Target, a cupin domain-containing (S)-ureidoglycine aminohydrolase protein from Glycine subgenus Soja: MTPNKLYFHLSPDLTTVFFHLTPELTMSVESKPTELRLLELGVISWTKWGRAPGQYESHTEAQETYFLLRGRVKFIPKDSTYDPIEFGAGDLVTIPKGLTCTWDISVAVDAHYKFQP

Starting nanobody: QVQLQESGGGLVQAGDSLRLSCAASGRQFWMYNMGWFRQAPGKEREFVAASGHSTTYADSVKGRFTISRNNAKNTVYLQMNSLKPEDTAVYYCVADLDGYFFDDDAGDKDYYWGQGTQVTVSS

Predicted structure:
Amino acid sequence: MTPNKLYFHLSPDLTTVFFHLTPELTMSVESKPTELRLLELGVISWTKWGRAPGQYESHTEAQETYFLLRGRVKFIPKDSTYDPIEFGAGDLVTIPKGLTCTWDISVAVDAHYKFQP
Amino acid sequence: QVQLQESGGGLVQAGDSLRLSCAASGRQFWMYNMGWFRQAPGKEREFVAASGHSTTYADSVKGRFTISRNNAKNTVYLQMNSLKPEDTAVYYCVADLDGYFFDDDAGDKDYYWGQGTQVTVSS
């Protein structure tokens, strides 16, 4: 873990990593949320999404939450000298509003997602 | 969520080329799988091409048509070479989020459709 470039910590139950990208921007990756938690969040009613491997530029205009059914992603914040943030199948990922980034997809993504205005 | 507008259609002679463009509006264009369908008079809509990791073409256009996209410009293209009279149709730009683009039953899926552009190929 590189000190002072990217700050992250685990939740008390050790399932979620929080990445403090800037003082105001925090991203999270929750590994293997329970079926009950996914049901309570309403994941099955979220928009379905699939995307082939490739490198894609994105800018978030709202908070985005993804639950990946399949995929492998290296997530790279803009102007980053930090290590990529990695996530994949079984991860629930929350990306803050106002983030410009690259999605480097190495295994095709199948996911449910929503915007939270 | 996305709105699509095709352009570039017209009347051409057999053997000619045309390039269709599709301008997309909306957020996060990079997330959409993009494709082209066409409909000849009195026929059902048929799949033409899809852009993704796996670029796919209908057998009838393979080797003659090329799909491409420019995410920075929110635009998809269909380069149509060696046009034949049987390519005469209205061409539709289509956007899809779920990746099952090869289903040609457009009524059963929530595709986003453009208005269409007419391509007429005379002999």
């Amino acid at each position: 873990m590189t000190p002072n470039k990217l700050y992250f910590h685990l939740s008390p139950d050790l399932t979620t990593v929080f990445f403090h990208l800037t003082p105001e921007l925090t991203m999270s990756v929750e590994s293997k949320p329970t079926e009950l938690r996914l049901l309570e969040l309403g994941v099955i009613s979220w928009t379905k999404w699939g995307r082939a491997p490739g490198q894609y530029e994105s800018h978030t205009e709202a908070q985005e939450t993804y639950f990946l059914l399949r995929g492998r992603v290296k997530f790279i914040p803009k102007d980053s000298t930090y290590d990529p943030i990695e996530f994949g199948a079984g991860d629930l990922v929350t990306i803050p509003k106002g983030l410009t980034c690259t999605w480097d997809i190495s295994v095709a993504v199948d996911a449910h997602y929503k915007f939270q205005p | 969520q996305v709105q699509l507008q095709e352009s570039g259609g017209g009347l051409v002679q057999a053997g000619d080329s045309l390039r269709l463009s599709c301008a997309a509006s909306g957020r996060q264009f990079w997330m959409y799988n993009m494709g082209w369908f066409r409909q000849a008079p009195g026929k059902e809509r048929e799949f033409v091409a899809a852009s993704g990791h796996s670029t796919t073409y209908a057998d009838s256009v393979k080797g003659r048509f090329t799909i491409s996209r420019n995410n920075a410009k929110n635009t998809v293209y269909l380069q149509m070479n060696s046009l034949k009279p049987e390519d005469t149709a209205v061409y539709y730009c289509v956007a899809d989020l779920d990746g099952y683009f090869f289903d040609d039953d457009a009524g059963d899926k929530d595709y986003y459709w453009g208005q269409g552009t007419q391509v007429t190929v005379s002999s």

The site lay mostly on the target's strands and included the T47–R51 and Y56–T60 stretches, E64, Y66, W103 and Y113, along with loop residues A52 and E61. The nanobody met it chiefly through CDR1, with further contacts from CDR2 and CDR3. Both chains are numbered sequentially, without an antibody numbering scheme.

All structures and binding effects described here were computed, and none was measured. Each variant was built from and compared with the incumbent, the leading design at that point.

## Variant 1: R27F/G52F

Binder R27, in CDR1, formed a salt bridge with target E61, while binder G52, in CDR2, grazed target R51 and A52. With phenylalanine at both positions, predicted affinity decreased sharply. No reliable complex was obtained. A ring may be hard to fit where glycine left little room, but the two substitutions could not be separated.

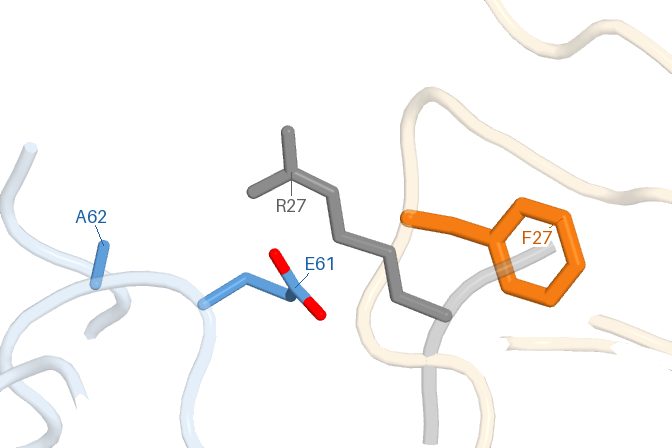
R27F near target E61 and A62, with the old side chain in gray, the new one in orange and target residues in blue. Throughout, dashed lines are the polar contacts of just the one model drawn; the text follows the consensus of the predictions, so the two can differ.

## Variant 2: R27L

Leucine alone replaced the binder arginine that paired with target E61. The variant came out far behind in the prediction and could not be docked with confidence. Leucine offers nothing to a carboxylate, but without a dependable structure it was unclear whether the lost charge or the new shape mattered.

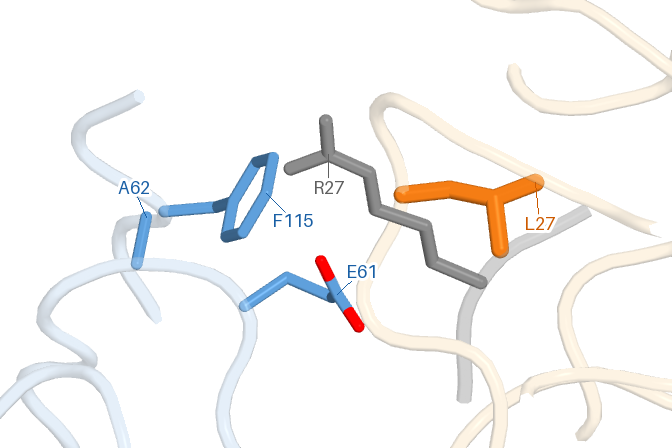
R27L with target E61, A62 and F115.

## Variant 3: Y32D

Binder Y32, in CDR1, made only marginal contact with target R51. Changing it to aspartate had a strongly negative predicted effect, and the binding mode became uncertain. So light a contact does not explain the loss. The ring may instead support the shape of CDR1, a role that a possible charge pair with R51 would not replace.

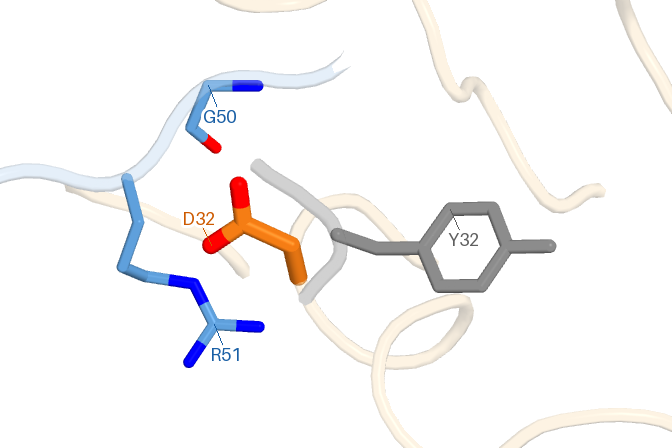
Y32D beside target G50 and R51.

## Variant 4: R27A

This substitution cut binder R27 back to a methyl group, removing its salt bridge to target E61. Predicted affinity was essentially unchanged, and the starting design remained the incumbent.

A27 only brushed E61. Elsewhere, binder M31 gained contact with target F115, and binder H53 lost contact with target A52. The salt bridge thus appeared dispensable, so its loss alone was unlikely to explain the leucine result.

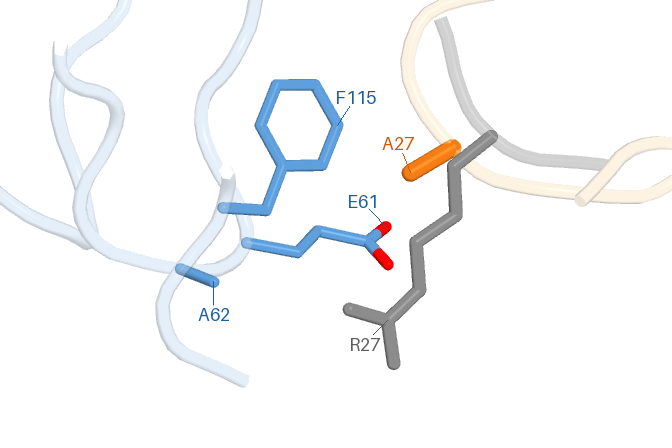
R27A with target E61, A62 and F115.

## Variant 5: L97Y/D98L

In CDR3, binder L97 rested against target Y113 and shared a backbone-to-backbone hydrogen bond with target G50. Its neighbor D98 lay at the fringe of target K48, W49 and G50. The double variant was a much poorer predicted binder, with no trustworthy placement on the target. Extra bulk at 97 or the lost charge at 98 might have disturbed the loop.

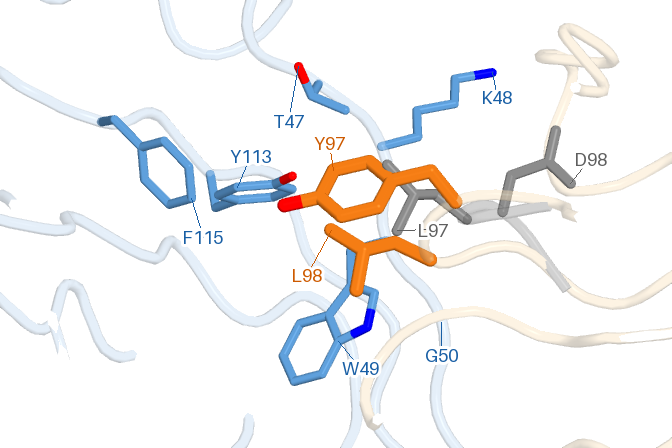
L97Y/D98L laid onto the earlier design's pose, with target T47, K48, W49, G50, Y113 and F115.

## Variant 6: R27H/H53Y

Histidine replaced binder R27, the partner of target E61, and tyrosine replaced binder H53, which lay against target A52 from CDR2. Predicted affinity increased, and this variant became the incumbent.

H27 made contact with target T60, E61 and F115, while Y53 kept A52 and reached target A108. Binder M31 also gained contact with target F115. Both rings plausibly added close-fitting surface, although neither substitution could be credited individually.

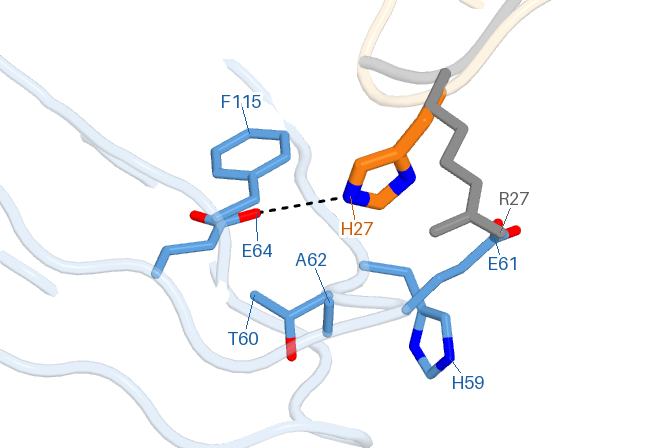
R27H among target H59, T60, E61, E64 and F115.

## Variant 7: L97H

In the new incumbent, binder L97 leaned on target W49 and retained its backbone hydrogen bond to target G50. With histidine here, predicted affinity was lower.

H97 lay against target Y113 and hydrogen-bonded to it, but the W49 contact and the G50 bond were gone. CDR1 contacts shifted too: binder Q28 and M31 gained hydrogen bonds with target H59 and R51, respectively, while binder N33 lost its bond to the G50 backbone and binder W30 its bond to target S58. The new polar contacts apparently did not compensate for a weaker hold on the W49–G50 strand.

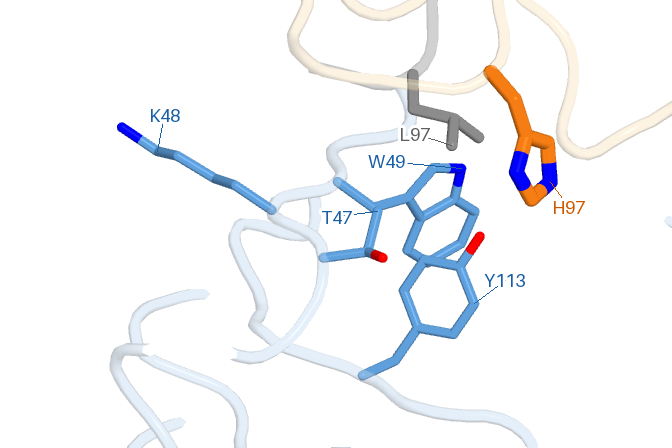
L97H with target T47, K48, W49 and Y113.

## Variant 8: Y53R/L97S

Binder Y53 covered target A52 and A108, and binder L97 engaged target W49 and G50. Exchanging them for arginine and serine lowered predicted affinity greatly and left no credible model of the complex. Arginine would bring positive charge near target R51 and R70, while serine would give up most of leucine's nonpolar surface. Either could have contributed.

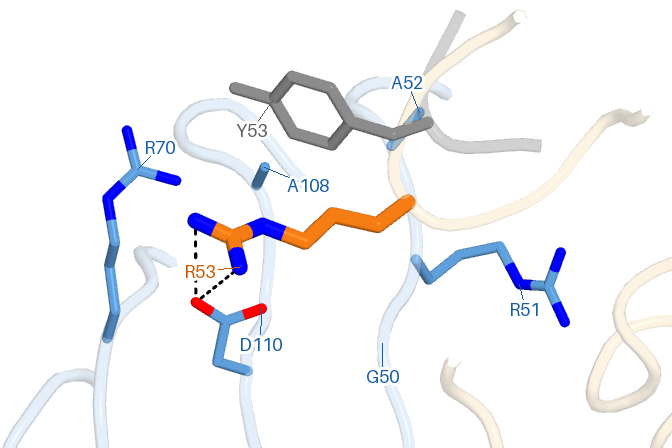
Y53R with target G50, R51, A52, R70 and A108.

## Variant 9: Y53F

This substitution removed only the hydroxyl from the binder ring that contacted target A52 and A108. The variant came out ahead in the prediction and took over as the incumbent, carrying H27 and F53 forward.

F53 kept A108 and exchanged A52 for target G50, R51 and V109. Without a hydroxyl needing water or a hydrogen-bond partner, the ring probably settled more closely against this patch. Binder Q28 and M31 both lost contact with target F115, suggesting that those contacts were not essential.

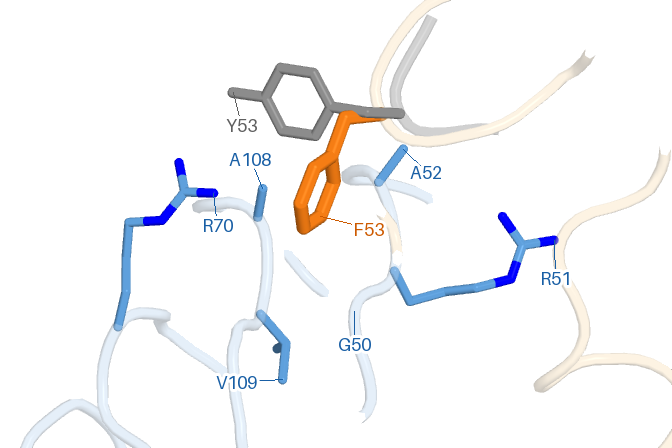
Y53F with target G50, R51, A52, A108 and V109.

## Variant 10: L97I

Binder L97 now touched target T47 and W49 in addition to its backbone bond with target G50. Its isomer isoleucine had a large negative predicted effect.

I97 contacted target Y113 instead, and the G50 bond disappeared. Binder N33 also lost its bond to G50, and binder F53 lost contact with target V109. New hydrogen bonds from binder H27 to target E61 and from binder M31 to target R51 did not make up the difference. As with histidine, the side chain had left W49 for Y113, which suggests that leucine's particular shape helped hold the backbone against the target strand.

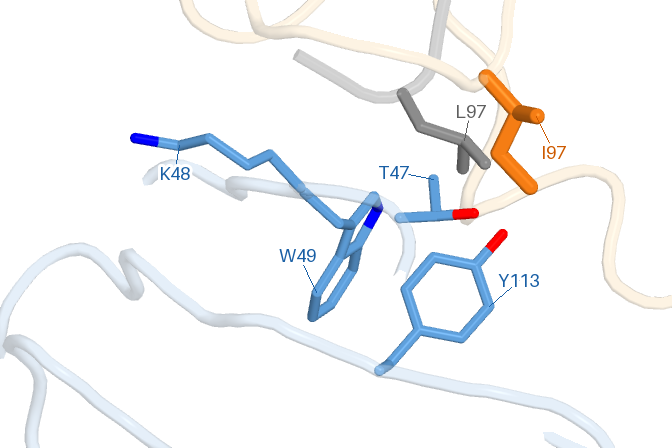
L97I with target T47, K48, W49 and Y113.

## Variant 11: M31F/D98L

Binder M31, in CDR1, nestled against target W49, Y66 and Y113, and made a backbone hydrogen bond with W49. Binder D98 only skimmed target K48 and G50. With phenylalanine and leucine in their places, the design fell far behind in the prediction, and its position on the target was unresolved. A rigid ring might not fit among the target's aromatics, but D98L, also present in variant 5, could equally have been responsible.

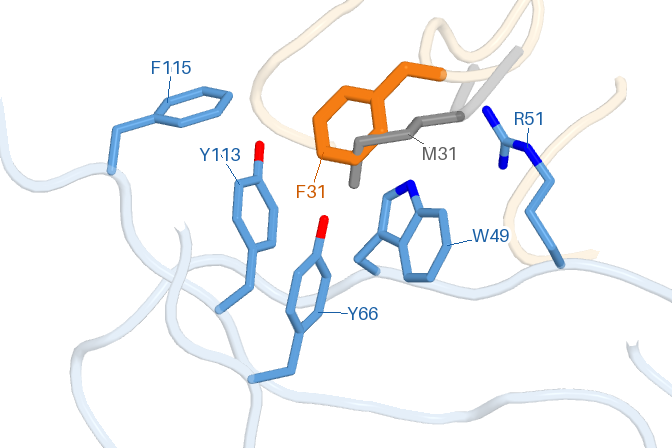
M31F among target W49, R51, Y66, Y113 and F115.

## Variant 12: M31D

Aspartate alone replaced the binder methionine lying among target W49, Y66 and Y113. Predicted affinity dropped steeply, and no convincing complex emerged. A short, charged side chain would probably leave this aromatic pocket underfilled while paying a high cost to shed water.

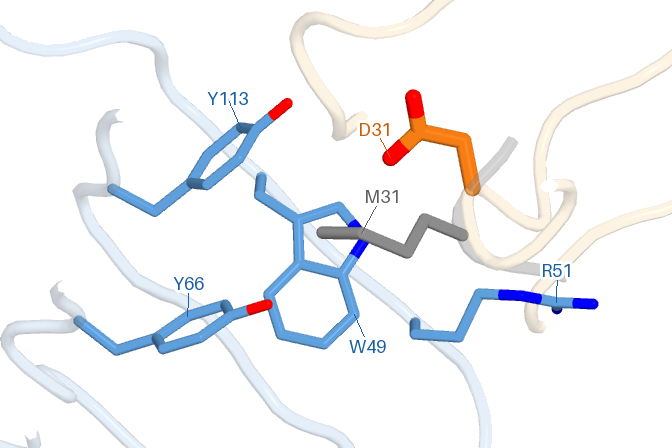
M31D laid onto the earlier design's pose, with target W49, R51, Y66 and Y113.

## Variant 13: W30Q/L97I

Binder W30, in CDR1, lay against target W49, Y56, S58 and W103, with a hydrogen bond to S58 and a backbone hydrogen bond with target R51. It was changed to glutamine, and binder L97, the contact for target T47, W49 and G50, to isoleucine. The result was a far poorer predicted binder with no dependable binding mode.

L97I alone had been costly but had still yielded a defined complex. The further loss therefore pointed to W30Q, presumably because glutamine cannot replace the broad indole surface.

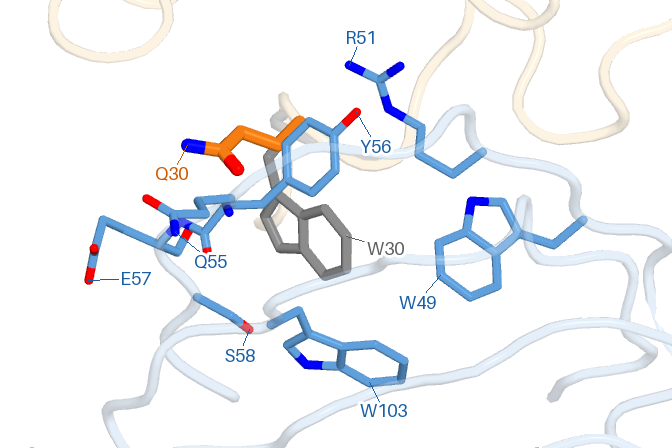
W30Q laid onto the earlier design's pose, with target W49, R51, Y56, S58 and W103.

## Variant 14: M31I

Isoleucine preserved the nonpolar character of binder M31 in the pocket lined by target W49, Y66 and Y113. Predicted affinity was much lower, and the nanobody could not be placed reliably. Together with the aspartate result, this suggested that the pocket needs methionine's reach and flexibility as well as its hydrophobicity.

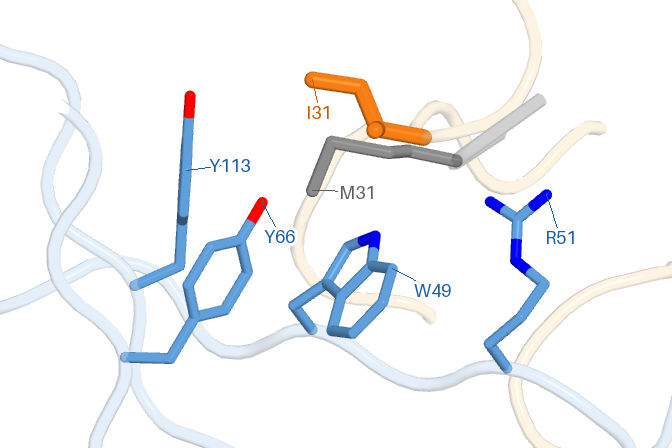
M31I with target W49, R51, Y66 and Y113.

## Variant 15: N33R/F53Y

Binder N33, in CDR1, hydrogen-bonded to the backbone of target G50, and binder F53 lay against target G50, R51, A108 and V109. The predicted effect of arginine and tyrosine at these positions was strongly negative, with no well-defined complex.

This sequence differed only by N33R from variant 6, which had docked well, so the arginine was the likely cause. It may be too long to reproduce the G50 bond, and it would add positive charge near target R51.

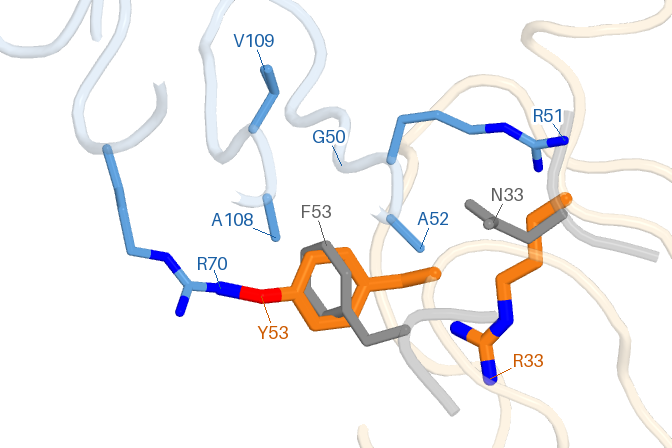
N33R/F53Y with target G50, R51, A52, R70, A108 and V109.

## Variant 16: H27R/L97Q

Binder H27, which touched target E61, reverted to arginine, while glutamine replaced binder L97 at target T47, W49 and G50. Predicted affinity decreased markedly, and the modelled arrangement was unreliable. Arginine had been compatible with the starting complex, whereas both single substitutions at 97 had been unfavorable. L97Q was therefore the stronger suspect, though it was not tested alone.

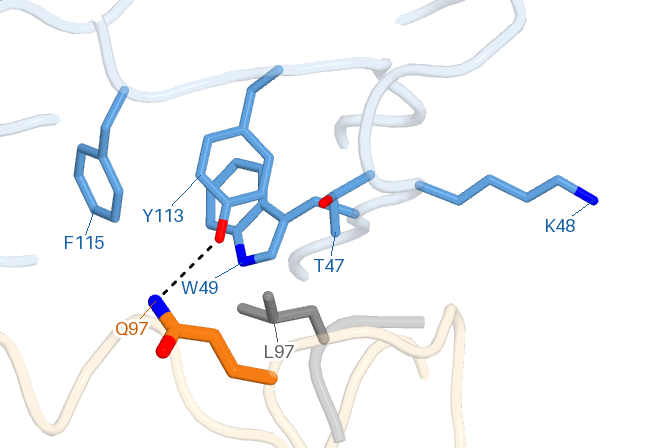
L97Q with target T47, K48, W49, Y113 and F115.

## Final design and site preferences

Variant 9 was the best design overall. It differed from the start by R27H/H53F, had a confidently modelled interface and was a far better predicted binder.

Final nanobody: QVQLQESGGGLVQAGDSLRLSCAASGHQFWMYNMGWFRQAPGKEREFVAASGFSTTYADSVKGRFTISRNNAKNTVYLQMNSLKPEDTAVYYCVADLDGYFFDDDAGDKDYYWGQGTQVTVSS

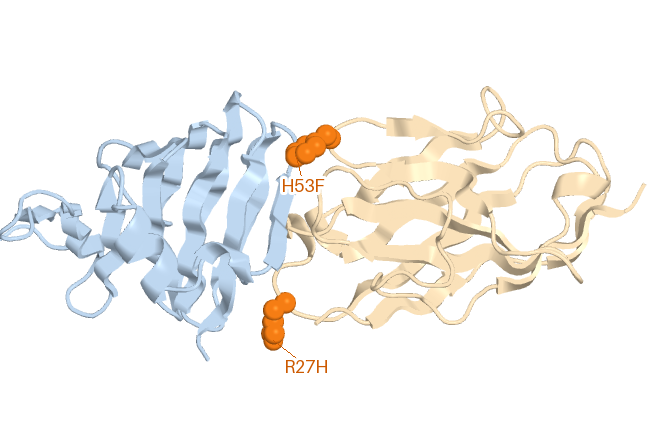
The whole final complex, with the target in pale blue, the binder in pale orange and the side chains that differ from the start as orange spheres.

The predictions favor a binder that fills the aromatic surface around target W49 and holds the adjoining backbone. On the binder, this means tryptophan at 30 against target W49, Y56 and W103, and flexible, nonpolar methionine at 31 against target W49, Y66 and Y113. Binder N33 and the backbone of binder L97 both hydrogen-bond to target G50, with leucine preferred over isoleucine or histidine at 97. Binder Q28 bonds to target S58 and E64, although it was never varied.

At binder position 53, the predictions favor phenylalanine over tyrosine for the patch formed by target G50, R51, A108 and V109. Position 27 does not need a salt bridge to target E61: alanine was tolerated and histidine was part of an improved pair, although leucine fared poorly. The changes to avoid are charged or beta-branched residues at binder position 31, aspartate in place of Y32, arginine at 33, loss of the W30 ring, and substitutions that trade the hold on target W49 and G50 for new hydrogen bonds elsewhere.